# Tuning a minibinder against the Frankia AbiEii toxin

The binder covers a mixed surface on the Frankia AbiEii toxin, a nucleotidyl transferase from a type IV toxin-antitoxin system. Loops present tryptophans, neighboring strands add aliphatic side chains, and a helical stretch places an aspartate among small residues.

Target sequence: MTAKPPPIHQRLARIGLQVGGPYGFALAGGHAVAAHGILQRPSEDVDLFADWDQRADFPAAVDAVIAASRADGLEVETELRTELIARLHITEPDNSDEVHRVELVANWRIEPPVQMDIGPVLHLDDVMAGKADALCNRAAARDFLDLDAAISSGRYTLDRLC

Starting binder, 74 residues: SSLKFLVPIFSNRVINFLKDGGDVEKFKEFVEEVMEEVKGNPKLYKDFKDIVEALEKLTENKELKAFLKEILAQ

Binder helix 1 makes most of the starting interface, touching target W108, A129, D133 and I85, while helix 3 covers target W52 and L84. All structures and binding outcomes here are computed, with no affinity measurements behind them. Each mutant is built on the best design so far, called the baseline.

## 1. K4H

Variant K4H has a predicted affinity similar to the baseline's. Lysine only grazes target I110, and histidine grazes both I110 and W108. Neither engages the surface firmly, which may be why the change matters little.

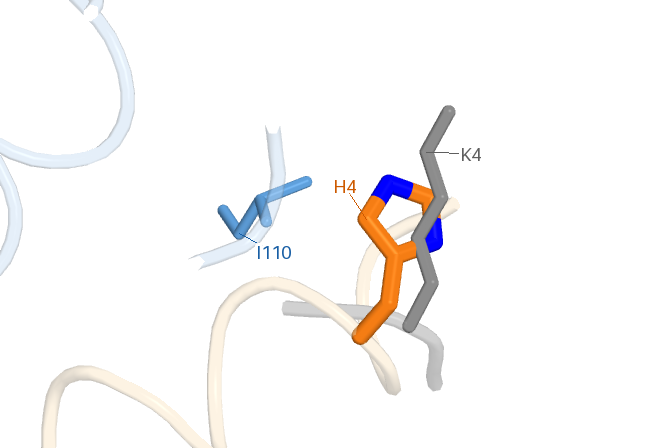
Binder K4H near target I110, with the old side chain gray, the new one orange and target residues blue. These views use one predicted model apiece and draw its polar contacts as dashes; only those that persist from model to model count as bonds in the text.

## 2. S1R and I15V

With S1R and I15V, predicted binding holds steady. Binder position 1 has no lasting target contact either way. At position 15, the shorter valine loses target L84 but still rests against I85 and V105, apparently enough for this hydrophobic patch.

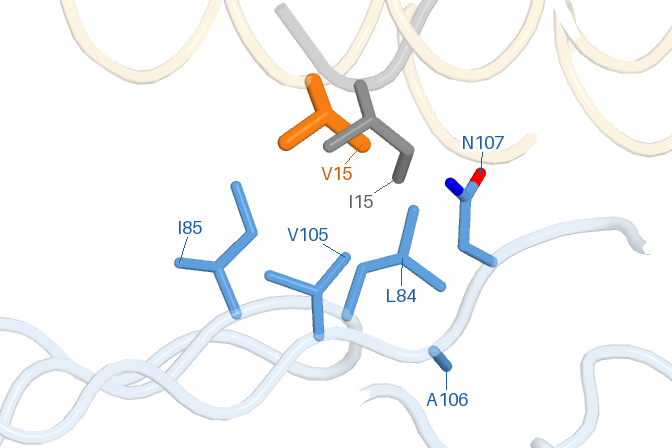
Binder I15V with target L84, I85 and V105.

## 3. R13E and E37D

Next to the baseline, the R13E/E37D mutant is predicted to bind equally well. Binder R13 forms a salt bridge and a backbone hydrogen bond with target D133, whereas glutamate puts a like charge beside it. A new salt bridge from binder D20 to target R87 might compensate. Binder position 37 stays off the target.

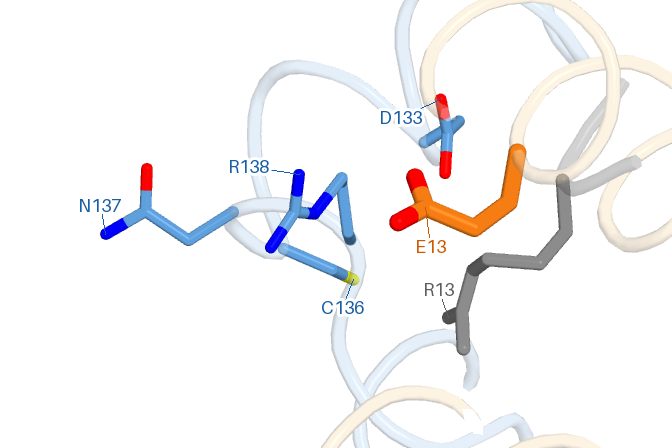
Binder R13E with target D133, N137 and R138.

## 4. R13E and D20G

Variant R13E/D20G also matches the baseline in predicted affinity. Binder E13 again sits against target D133, and glycine removes D20's faint contact with target R87. Since no D20 salt bridge is possible here, the simpler reading of both mutants is that R13's charge pairing is dispensable.

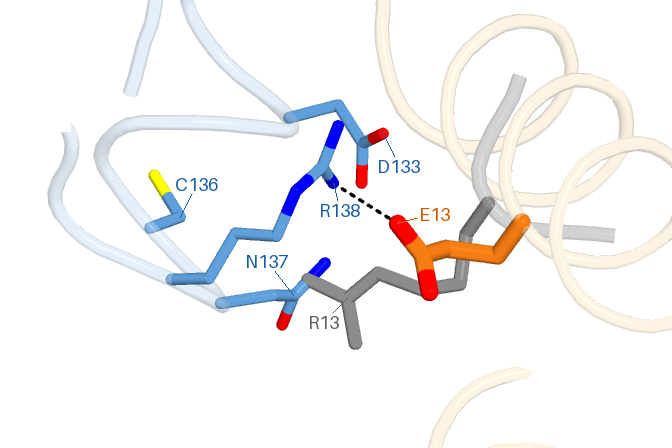
Binder R13E beside target D133, C136, N137 and R138.

## 5. I51K

With I51K, modelled binding is about unchanged. Lysine lies against target W52 and W108 as isoleucine does, plausibly using its methylene chain. Binder A-helix contacts thin a little: P8 loses target A129, and S11 loses its hydrogen bond to the target W108 backbone.

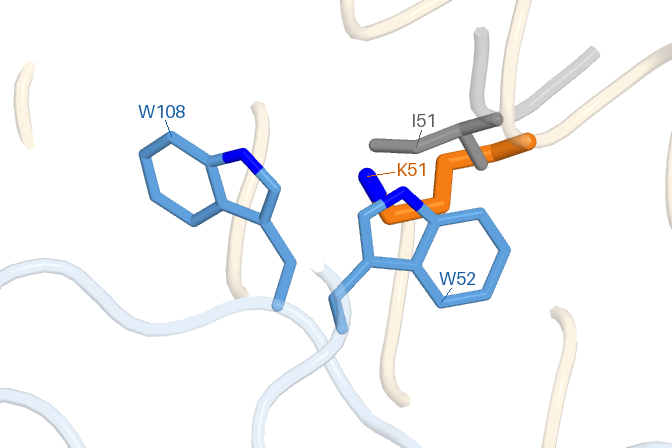
Binder I51K with target W52 and W108.

## 6. A54I

Compared with the baseline, A54I is predicted to bind about as well. The larger side chain keeps target W52 and reaches L84, but binder I51 loses touch with target W108. The extra bulk seems to trade one hydrophobic contact for another.

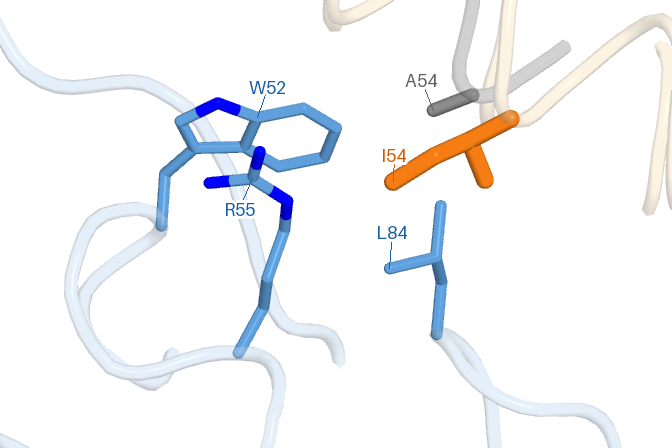
Binder A54I with target W52, R55 and L84.

## 7. L58Y

Variant L58Y has much the same computed affinity as the baseline. Tyrosine preserves leucine's contact with target L84 and adds packing and a hydrogen bond to E83. Salt bridges also appear from binder D20 to target R87 and from binder K57 to target E83. Such polar pairings compete with water, which may limit their value. The starting design remains the baseline.

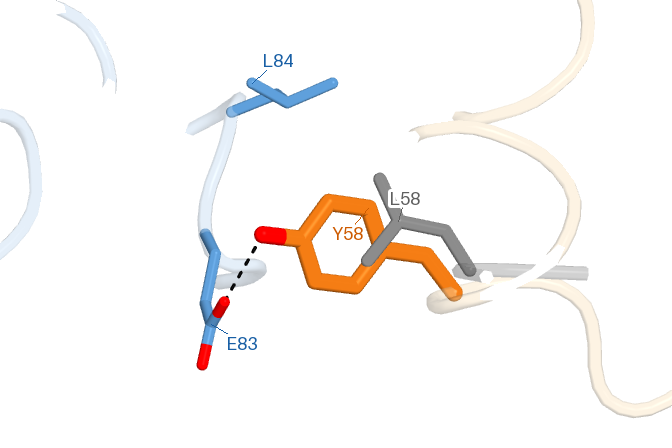
Binder L58Y with target E83 and L84.

## 8. K26Q and D50S

With K26Q and D50S, predicted binding improves. Binder D50 only brushes target W52, while serine hydrogen-bonds to it. On helix 2, K26 has no steady contact and glutamine just reaches target N137.

A small neutral hydroxyl may suit the tryptophan's surroundings better than a carboxylate, which is costly to strip of water. The changes arrive together, though, so neither can take the credit alone. Both enter the baseline.

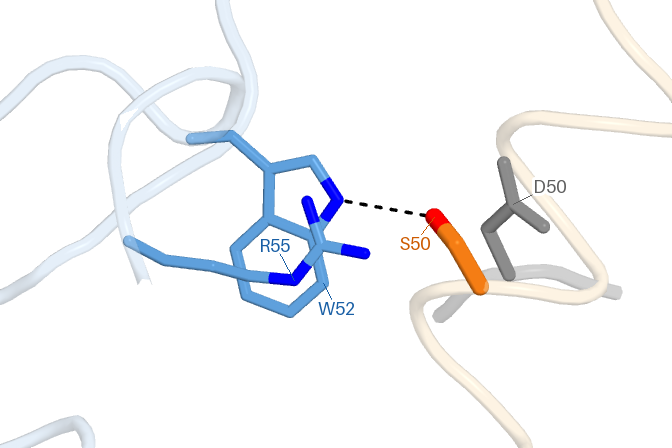
Binder D50S with target W52 and R55.

## 9. N12P

Next to the new baseline, N12P is predicted to bind far worse. Binder N12 hydrogen-bonds to target N107 and fits against G130 and D133. The mutant cannot be placed reliably on the target, so there are no new contacts to read. Proline lacks a backbone NH and probably disrupts the middle of the main binding helix.

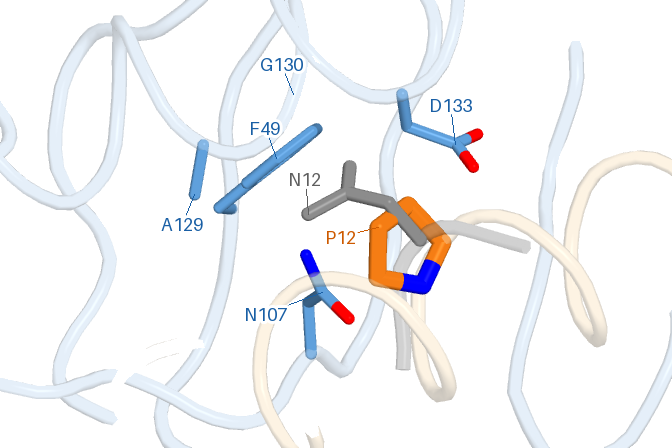
Binder N12P with target N107, G130 and D133.

## 10. N16D

Variant N16D has lower predicted affinity than the baseline. Asparagine's amide can donate a hydrogen bond to target D133. Aspartate has nearly the same shape but replaces that bond with a close like charge, the likely cause of the drop. The salt bridge from binder K4 to target D125 also disappears.

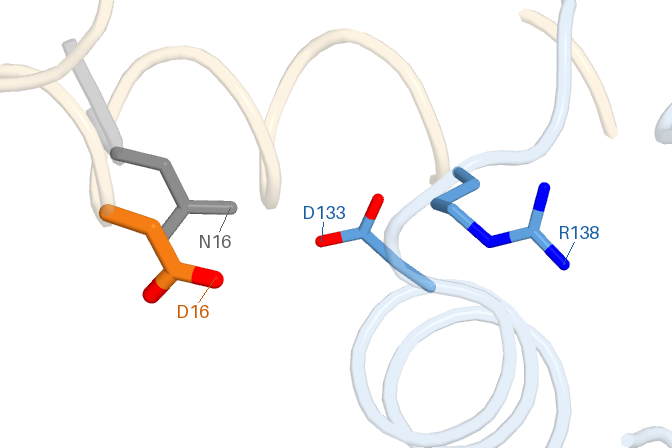
Binder N16D with target D133 and R138.

## 11. N12Q

With N12Q, predicted binding weakens. Glutamine retains the hydrogen bond to target N107 and the contact with D133, but loses G130. Binder F5 gains packing against target A129 and L161 without rescuing the mutant. This suggests that position 12 depends on a compact fit, which an extra methylene spoils.

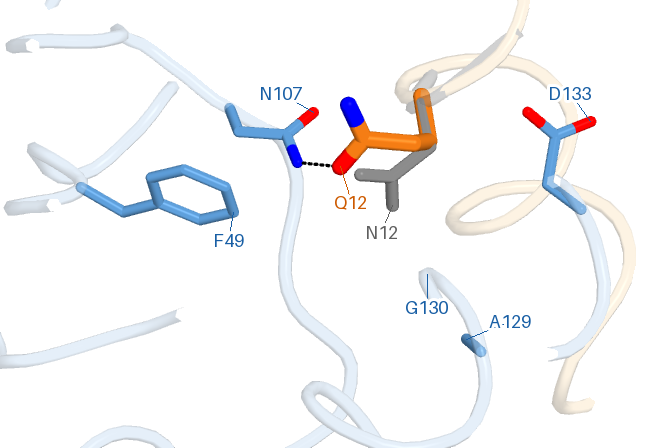
Binder N12Q with target F49, N107, G130 and D133.

## 12. N16F

Against the baseline, N16F is expected to bind worse. The ring reaches target N137 and R138 but gives up the hydrogen bond to D133, and binder K4 again loses its bridge to target D125. Both replacements at position 16 remove a side-chain donor, pointing to that as the useful feature.

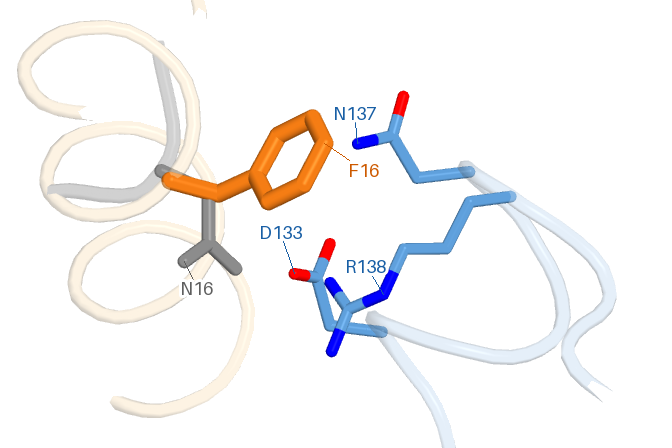
Binder N16F with target D133, N137 and R138.

## 13. I9V

Variant I9V has higher predicted affinity and becomes the baseline. Valine touches the same target residues as isoleucine, A129 and D133. Nearby, binder F5 gains target A129 and leaves R160, while binder K4 loses both its bridge to target D125 and an unfavorable approach to R160. The start of the helix may settle differently, but the contacts at position 9 do not explain the gain.

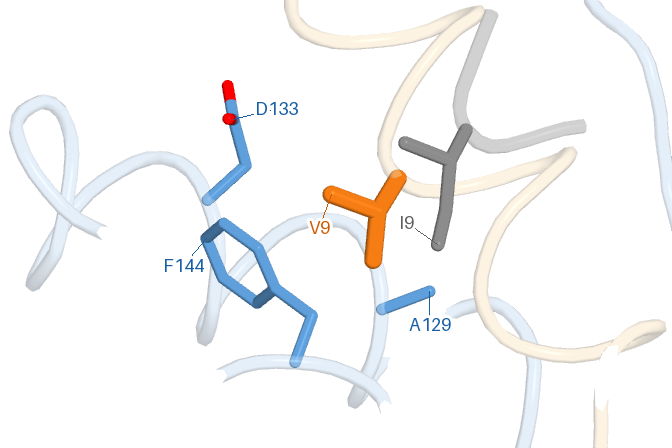
Binder I9V with target A129, D133 and F144.

## 14. P8A

With P8A, predicted binding improves greatly. Alanine keeps proline's contacts with target W108 and I110 and loses A129. The additions come elsewhere: binder S2 now meets target L145, binder K4 meets target W108, and binder F5 meets target F144.

Alanine restores a backbone NH and favors helix, so it plausibly lets the start of helix 1 lie better against the target. Binder N12 loses its hydrogen bond to target N107, suggesting that this bond is not essential. P8A is carried forward.

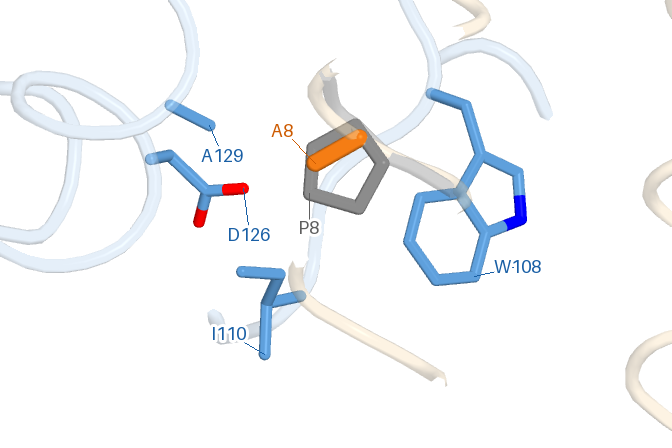
Binder P8A with target W108, I110 and A129.

## 15. L44V and L58I

Next to this baseline, the L44V/L58I mutant is predicted to bind equally well. Shortening binder L44 removes its contact with target W108, while isoleucine at 58 extends from target L84 to T82 and E83. The effects may cancel, or both may be small.

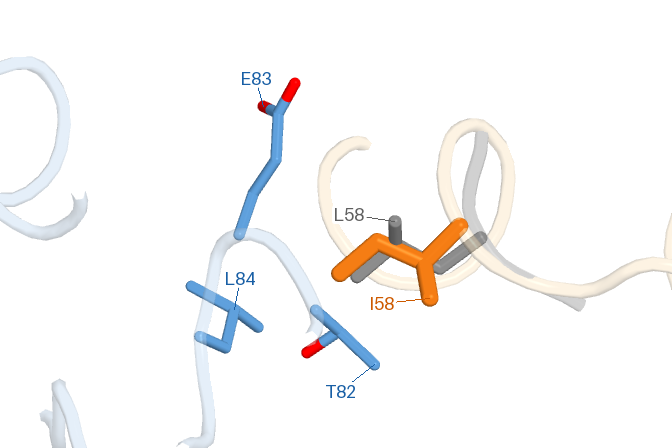
Binder L58I with target T82, E83 and L84.

## 16. S2A and T59V

Variant S2A/T59V is similar to the baseline in modelled affinity. Binder S2 touches target L145 and hydrogen-bonds to D148, and alanine does neither. Binder E37 also loses its salt bridge to target R142, while position 59 stays clear of the target. These peripheral interactions appear to add little.

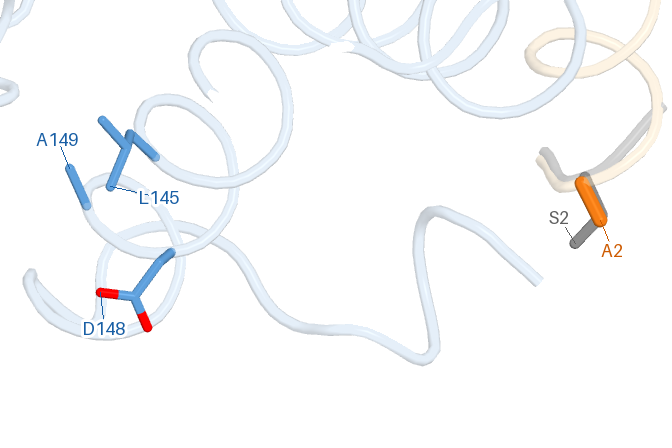
Binder S2A with target L145, D148 and A149.

## 17. F5L and L44F

With F5L and L44F, predicted binding weakens. Binder F5 nestles among target I110, M128, A129, A132, F144 and D148. Leucine keeps only A129 and D148 of these, adding target L147 and a backbone hydrogen bond to D148. Binder position 44 still touches target W108, but binder K4 no longer does, and S2 loses a hydrogen bond to target D148.

Poorer filling of the site around F5 is a reasonable explanation, although a cost from L44F cannot be excluded.

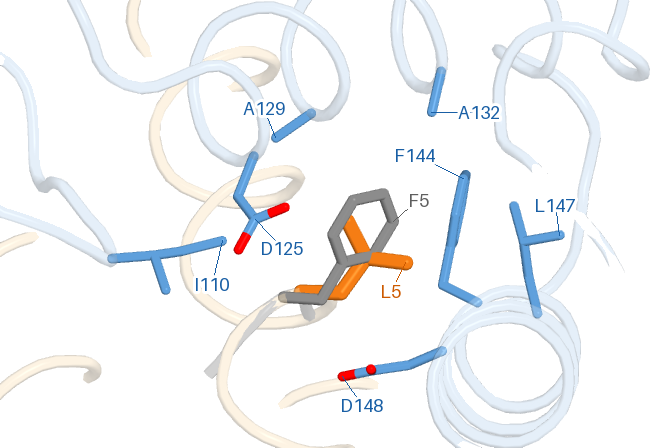
Binder F5L with target I110, A129, A132, F144, L147 and D148.

## 18. V9I and F27M

Compared with the baseline, the V9I/F27M mutant is predicted to bind about as well, and it is not kept. Either residue at binder position 9 contacts target A129, D133 and F144, and position 27 makes no steady contact.

Binder F5 and L6 lose target F144, and binder S2 loses target L145. Meanwhile, binder D20 and K57 gain salt bridges to target R87 and E83, respectively. Valine's earlier advantage may depend on the surrounding sequence, or F27M may mask it.

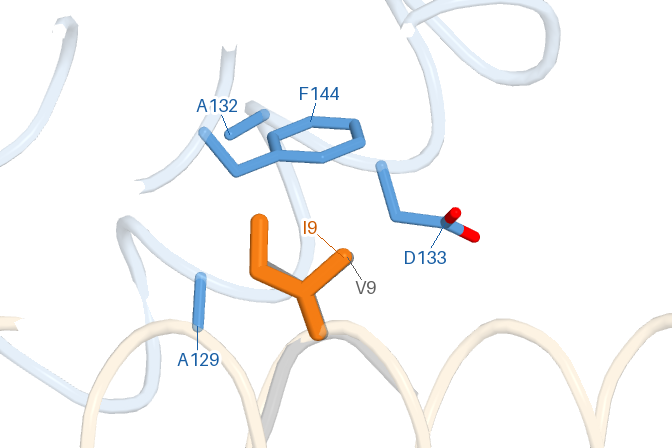
Binder V9I with target A129, D133 and F144.

## The resulting design

The best design is mutant 14, which carries P8A, I9V, K26Q and D50S. It is predicted to bind far better than the start, with a confidently modelled interface.

Final sequence: SSLKFLVAVFSNRVINFLKDGGDVEQFKEFVEEVMEEVKGNPKLYKDFKSIVEALEKLTENKELKAFLKEILAQ

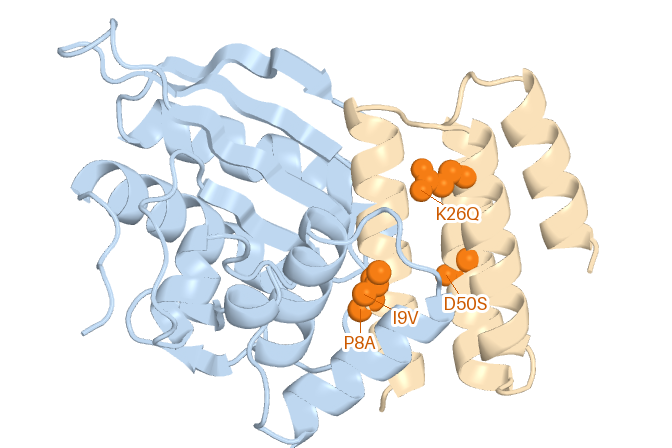
The final complex, with the target pale blue, the binder pale orange and side chains that differ from the start as orange spheres.

## What this target wants

The predictions favor a regular helix 1 with small side chains where it approaches the target closely. That means alanine at binder position 8, against target W108 and I110, and valine at 9, though isoleucine can be tolerated there. Asparagine is favored at 12, apparently for its fit by target G130, and at 16, as a donor to target D133. Phenylalanine at 5 looks worth keeping for the hydrophobic site around target A132 and F144, though the evidence comes from a paired change.

On helix 3, the predictions favor covering target W52, W108 and L84, with latitude in the side chains at binder positions 51, 54 and 58. Serine at 50 is favored together with glutamine at 26 on helix 2.

They argue against proline at binder position 8 or 12, a longer amide at 12, and an acid or a nonpolar ring at 16. Extra salt bridges around the rim bring no clear predicted benefit.